Nanobody variants against a CUT domain-containing protein

The target is a CUT domain-containing protein from Lophotrochozoa: QQHLEAHLNISTEELVKRVREFLGRFSISQRLFGEKVLGLSQGSVSDLLARPKPWCVLTQKGREPFARMKMFLEDQDG

The starting nanobody, numbered sequentially along its chain: QVQLQESGGGLVQPGGSLRLSCAASGFPISKSALSWVRQAPGEGREWVSGILIRIDITDYADSVKGRFTIARDNVKNTLYLLMDSLKSDDTAVYYCAKQTKYTSEGFEKHIDSWGQGTQVTVSS

Computed backbone of the complex, before any changes:
């Protein structure tokens, strides 16, 4: 995912906040969002949304769900 | 302004199939929660199926699960309901609805707009 390098100043806490707002707006479960948008299991998505680590301490693999959140949120709301 | 127009209803025999269409205008269906709702004569409204296209999730009432399929065409901004194995108690006016939340429970409180409806009649 070559676009991840362009996101050096990503706030993982802000991404999660906006994702939680989307889930509340449409009454979507964390499990369903994790499976459909993030490619994560129920346990992984719950932990990630509850306690997002800062971008700078994440591995490349750990950054993938947040990059997916960012791409998703760029089309959020209408 | 938001508009929804259903079509494709008609008279079918039990076991038959129909495809309903809902042409939407004034908003992109790709960013919306949408549903099919039906009302049989003398009955209340029953939520049939829903979709949240943004994350590609669908759900169905137990009474139609396995027989009906909700689908869409984002280019035509059109929602569909593919109905197979129709039974007499599927006879109803079918409405396309735009919802503010993706939910079947208490759905009427979350409806933004309705279409005019299309009649489906399953005759013995």
């Amino acid at each position: 995912q070559q676009h991840l390098e362009a996101h050096l100043n990503i706030s993982t806490e802000e991404l999660v906040k906006r994702v939680r707002e989307f889930l509340g707006r449409f009454s979507i479960s964390q499990r369903l969002f994790g499976e459909k948008v993030l490619g994560l299991s129920q346990g992984s998505v719950s932990d990630l949304l509850a306690r997002p680590k800062p971008w700078c301490v994440l591995t490349q693999k750990g950054r993938e769900p947040f990059a997916r959140m960012k791409m998703f949120l760029e089309d959020q709301d209408g | 302004q938001v508009q929804l127009q259903e079509s494709g209803g008609g008279l079918v025999q039990p076991g038959g199939s129909l495809r309903l269409s809902c042409a939407a205008s004034g908003f992109p269906i790709s960013k919306s929660a949408l549903s099919w709702v039906r009302q049989a004569p003398g009955e209340g409204r029953e939520w049939v199926s829903g979709i949240l296209i943004r994350i590609d999730i669908t759900d169905y009432a137990d009474s139609v699960k396995g027989r009906f399929t909700i689908a869409r065409d984002n280019v035509k901004n059109t929602l569909y309901l593919l109905m197979d194995s129709l039974k007499s108690d599927d006879t109803a006016v079918y409405y396309c609805a735009k919802q503010t939340k993706y939910t079947s429970e208490g759905f009427e409180k979350h409806i933004d707009s309705w279409g005019q409806g299309t009649q489906v009649t399953v005759s013995s």

All structures and changes in binding are computed by a model, not measured.

1. What does R54L+K101I do to the starting nanobody? It trades positive charges in CDR2 and CDR3 for hydrophobic side chains. The start has no reliable pose, so the old contacts are unknown. Result: The variant is less likely to bind, by the model. It too lacks a clear pose, so no contacts explain the loss. The start remains the template on which variants are built.

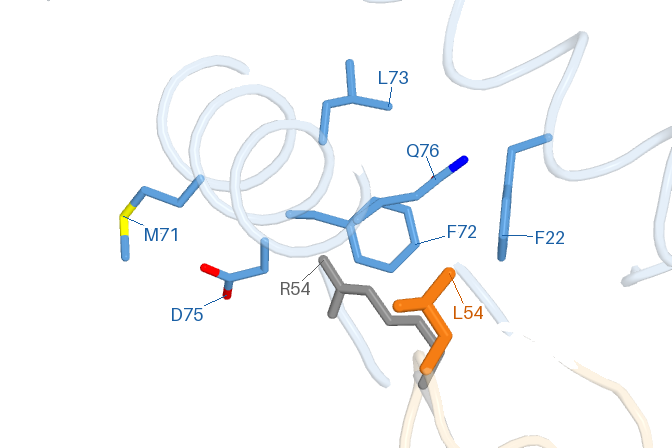
R54L near target F22, F72, D75 and Q76, with the old side chain gray, the new one orange and target residues blue. Dashes in these pictures mark polar contacts in a single prediction; the discussion ignores those that don't recur across predictions.

2. How does L52M+R54V fare? Within CDR2, where the old contacts are again unknown, it introduces a flexible methionine and a short, branched valine. Result: Binding is predicted to diminish. The model still cannot place the nanobody, leaving the cause open.

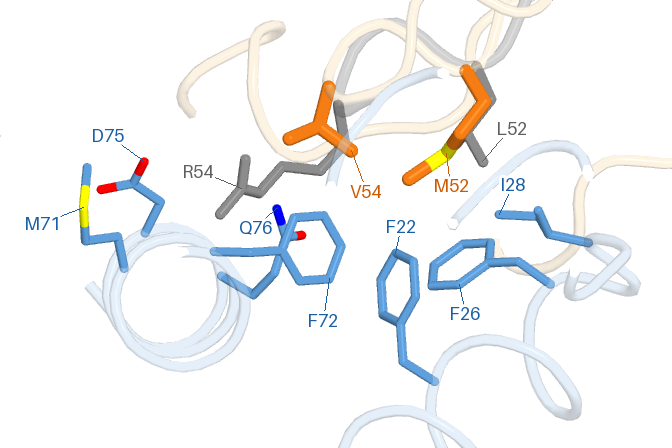
L52M+R54V with target F22, F26, I28 and F72.

3. What about K31R+S32N, which keeps a positive charge and swaps a hydroxyl for an amide in CDR1? Neither old residue has known contacts. Result: The pair is predicted to boost binding greatly, and this variant becomes the template. A pose emerges in which both new residues graze target F26, and binder R31 also brushes target Q76, D77 and G78. Such light contacts hardly explain the gain, and neither substitution can take sole credit.

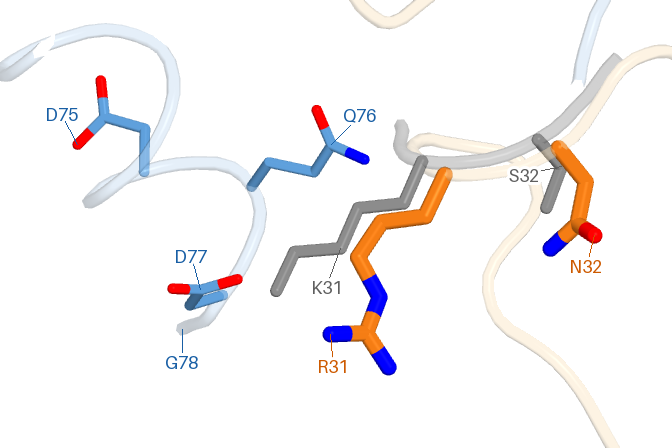
K31R+S32N with target D75, Q76, D77 and G78.

4. What happens when R54F+D56Y puts aromatic rings in CDR2? Binder R54 lies against target F72 and hydrogen-bonds to its backbone, while the backbone of binder D56 hydrogen-bonds to target K36. Result: By the model, binding is far less likely. The pose dissolves, perhaps because the rings are too bulky here.

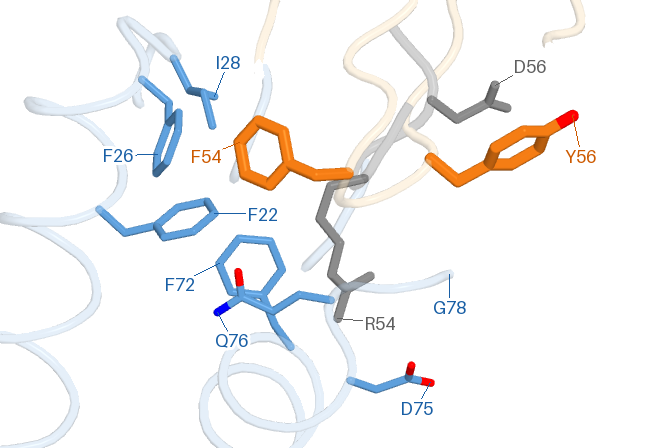
R54F+D56Y with target F22, F26, F72 and D75.

5. How does the template respond to N32Y+Y102D? Binder N32 skims target F26, and binder Y102 shares a backbone-to-backbone hydrogen bond with that residue while resting on target I28. Result: Predicted binding diminishes sharply, with no dependable pose. A carboxylate would plausibly suit the isoleucine poorly, though the new CDR1 ring may also matter.

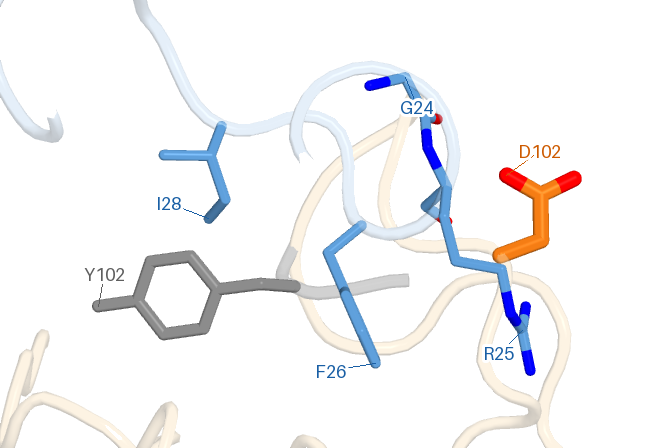
Y102D, laid onto the template's pose, with target G24, R25, F26 and I28.

6. What do the larger side chains of N32R+L52Y bring? Binder N32 lightly meets target F26, and binder L52 sits against target F26 and I28. Result: The model finds this variant much less likely to bind and cannot position it. The long, charged arginine or a tyrosine hydroxyl among nonpolar groups could be responsible.

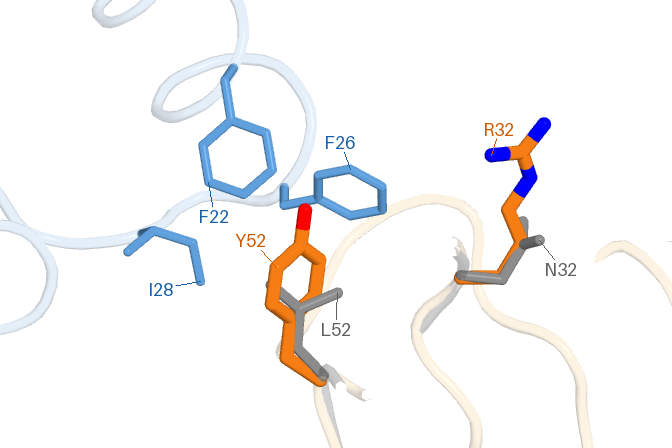
N32R+L52Y, laid onto the template's pose, with target F22, F26 and I28.

7. What follows from D56E+Y102I? Both old residues hydrogen-bond through their backbones, binder D56 to target K36 and binder Y102 to target F26, and the tyrosine also covers target I28. Result: The pair is predicted to diminish binding greatly, and no clear pose survives. Side chains influence backbone shape, so either substitution might misalign those bonds.

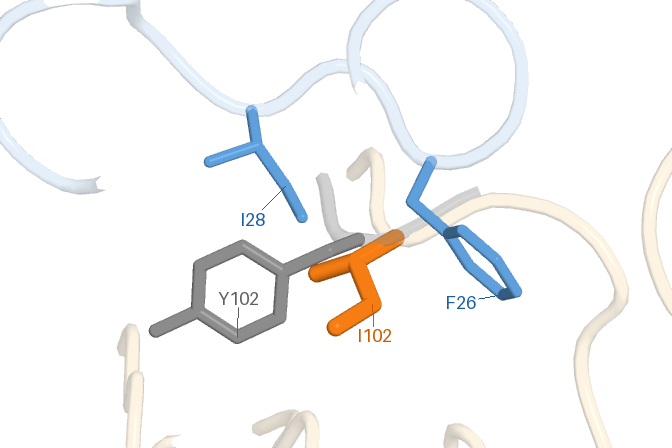
Y102I with target F26 and I28.

8. Where does R54H+D56Y lead? It puts histidine in place of the arginine on target F72, and tyrosine in place of the aspartate whose backbone meets target K36. Result: Binding becomes far less likely in the model, with no settled pose. D56Y, shared with variant 4, is a suspect, but neither variant isolates it.

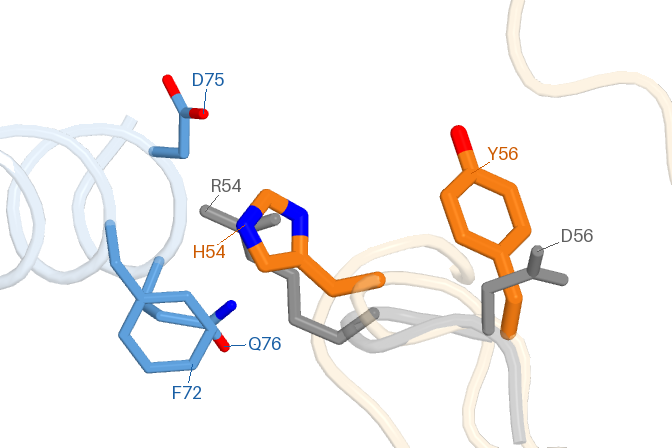
R54H+D56Y with target F72, D75 and Q76.

9. What do the leucines of N32L+I55L do? Binder N32 just reaches target F26, whereas binder I55 nestles among target F22, I28, V37 and F72. Result: Modelled binding diminishes steeply, and the pose is lost. Leucine matches isoleucine in size but branches farther from the backbone, so it may fit this hydrophobic patch less well.

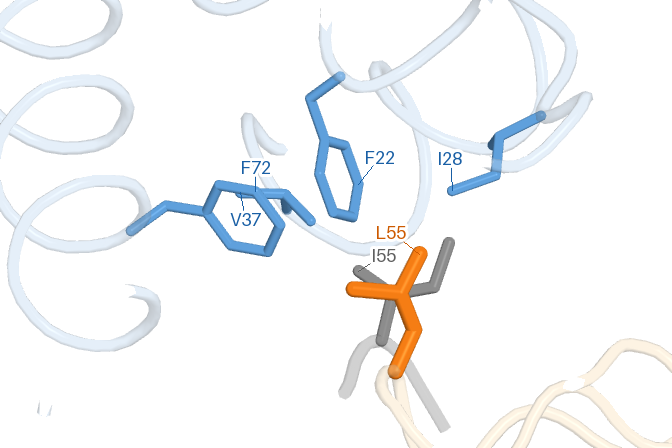
I55L with target F22, I28, V37 and F72.

10. How does D56G+K101Y compare with the template? Binder D56 makes its backbone bond to target K36, while binder K101 hydrogen-bonds to the backbone of target G24 and R25 and leans on target F26. Result: The variant is far less likely to bind, by the model, and has no trustworthy pose. Lysine's charge probably suits the carbonyls at the end of this target helix, and glycine may also loosen CDR2.

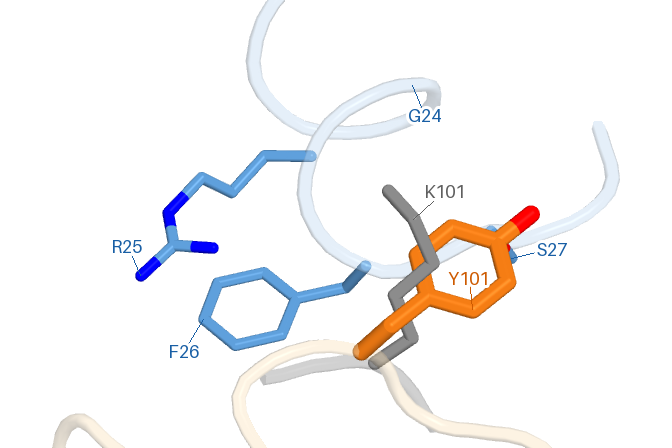
K101Y, laid onto the template's pose, with target G24, R25, F26 and S27.

11. And N32V+I55L? Valine replaces the asparagine beside target F26, and leucine again replaces the isoleucine among target F22, I28, V37 and F72. Result: Binding is predicted to diminish greatly, again without a firm pose. The shared I55L could explain both this and variant 9, but so could losing binder N32.

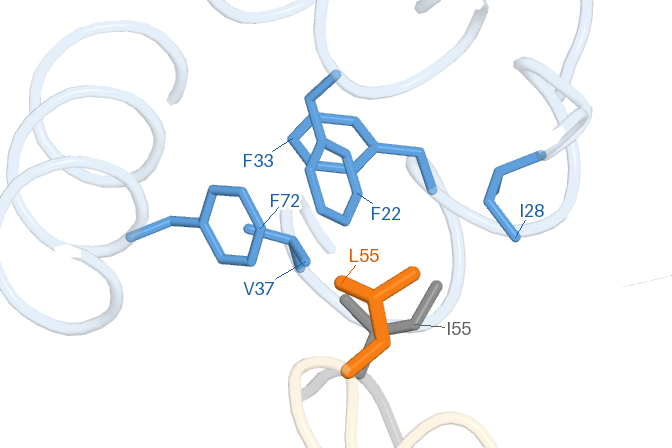
I55L with target F22, I28, F33, V37 and F72.

12. What if L52F+I57A enlarges one CDR2 side chain and shrinks another? Binder L52 contacts target F26 and I28, and binder I57 contacts target L32 and K36. Result: The variant is more likely to bind, by the model, and becomes the template. Binder F52 keeps leucine's partners and adds target F22, while binder A57 retains only target L32. Elsewhere, binder I55 and Y102 gain target L32, binder K101 gains target S27, and binder A33 loses target F26. The ring may fill the aromatic patch better while alanine lets the loops settle, though their effects cannot be separated.

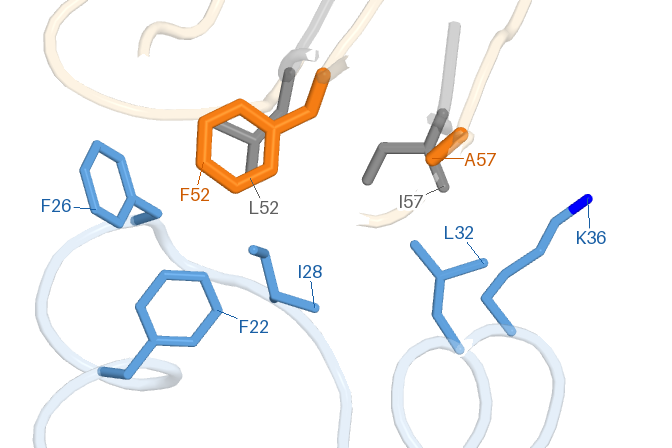
L52F+I57A with target F22, F26, I28, L32 and K36.

13. What does D56E+K101L do to this template? Binder D56 still bonds to target K36, and binder K101 bonds to the backbone of target G24 and R25 while lying along F26 and S27. Result: The model makes binding much less likely and offers no convincing pose. Leucine's side chain cannot donate hydrogen bonds, a plausible cost, although D56E also appears in variant 7.

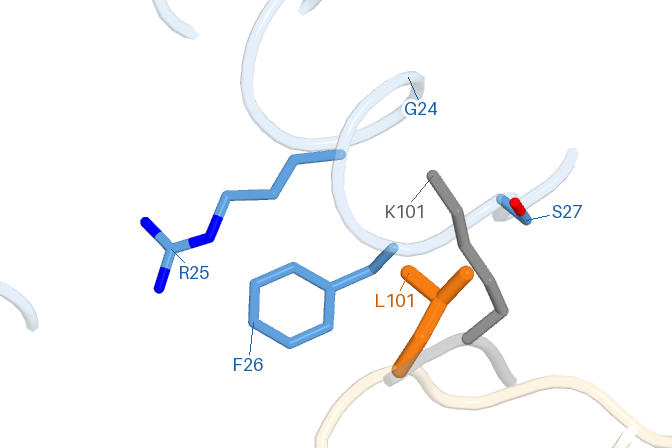
K101L with target G24, R25, F26 and S27.

14. What comes of F52W+R54T? Binder F52 presses on target F22, F26 and I28. Binder R54 keeps its hold on target F72, and now also contacts target Q76 and forms a salt bridge with target D75. Result: Predicted binding is greatly diminished, and the placement becomes uncertain. Tryptophan may be too large for the patch, or threonine's branching may disturb the loop.

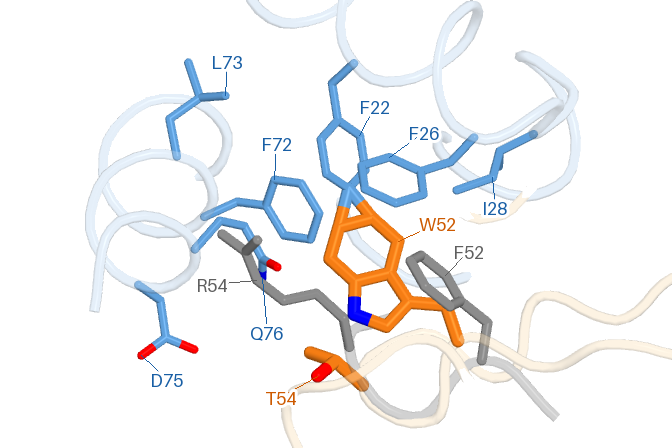
F52W+R54T with target F22, F26, I28, F72 and D75.

15. How do the tyrosines of R54Y+T100Y fare? Binder R54 engages target F72, D75 and Q76, while binder T100 only brushes target R25 and F26. Result: This variant is far less likely to bind, by the model. No defined pose remains, and crowding by either ring is a possible cause.

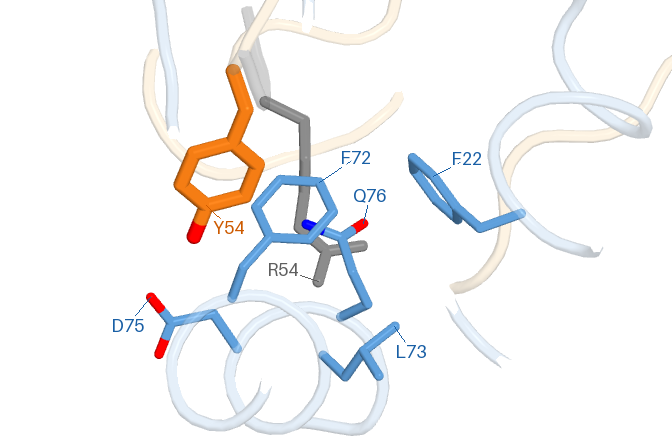
R54Y with target F22, F72, D75 and Q76.

16. What is the effect of R31K+R54A, which restores the starting lysine and trims an arginine to a methyl group? Binder R31 hydrogen-bonds to the backbone of target D75, and binder R54 has its salt bridge to that aspartate and its contacts with target F72 and Q76. Result: The pair is predicted to boost binding and is kept. Binder K31 only grazes target F26 and D75 through G78, and binder A54 skims target F72 and Q76. Lost bonds do not explain a gain, but they suggest that neither arginine is essential.

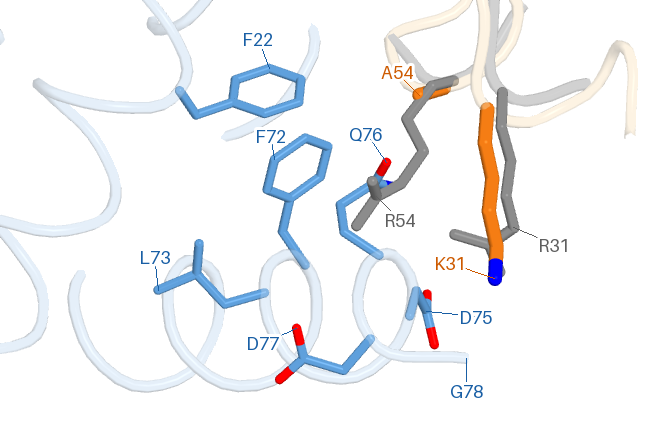
R31K+R54A with target F72, D75, Q76, D77 and G78.

The best design overall is variant 16, which carries S32N+L52F+R54A+I57A. By the model, it is far more likely to bind than the start, with a moderately confident interface.

Its sequence: QVQLQESGGGLVQPGGSLRLSCAASGFPISKNALSWVRQAPGEGREWVSGIFIAIDATDYADSVKGRFTIARDNVKNTLYLLMDSLKSDDTAVYYCAKQTKYTSEGFEKHIDSWGQGTQVTVSS

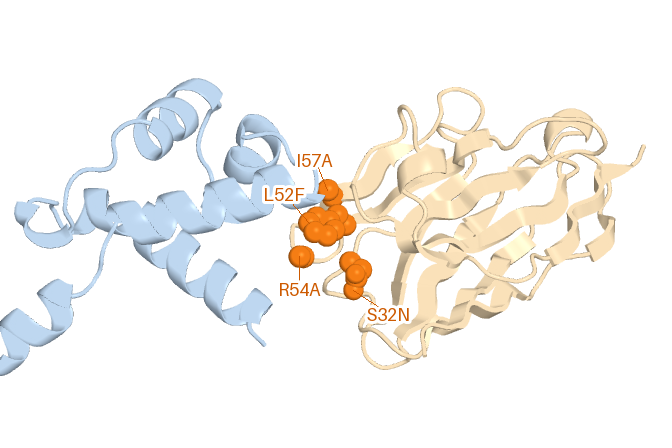
The final complex, with the target pale blue, the binder pale orange and side chains that differ from the start as orange spheres.

What, then, does this target want from a binder? The predictions favor a closely fitted hydrophobic CDR2: phenylalanine at binder position 52 against target F22, F26 and I28, isoleucine at 55 against target I28, L32, V37 and F72, and small alanines at 54 and 57. Around that core, they favor keeping binder D56 with its backbone bond to target K36, binder K101 as a donor to the backbone of target G24 and R25, and binder Y102, which bonds to target F26 and covers target I28 and L32. Asparagine at binder position 32 accompanies every predicted gain, though its contacts do not show why.

The predictions argue against rings at binder position 54, tyrosine or tryptophan at 52, and replacing binder N32, I55, D56, K101 or Y102. Because every variant pairs two substitutions, each caution rests on combinations rather than on a single change.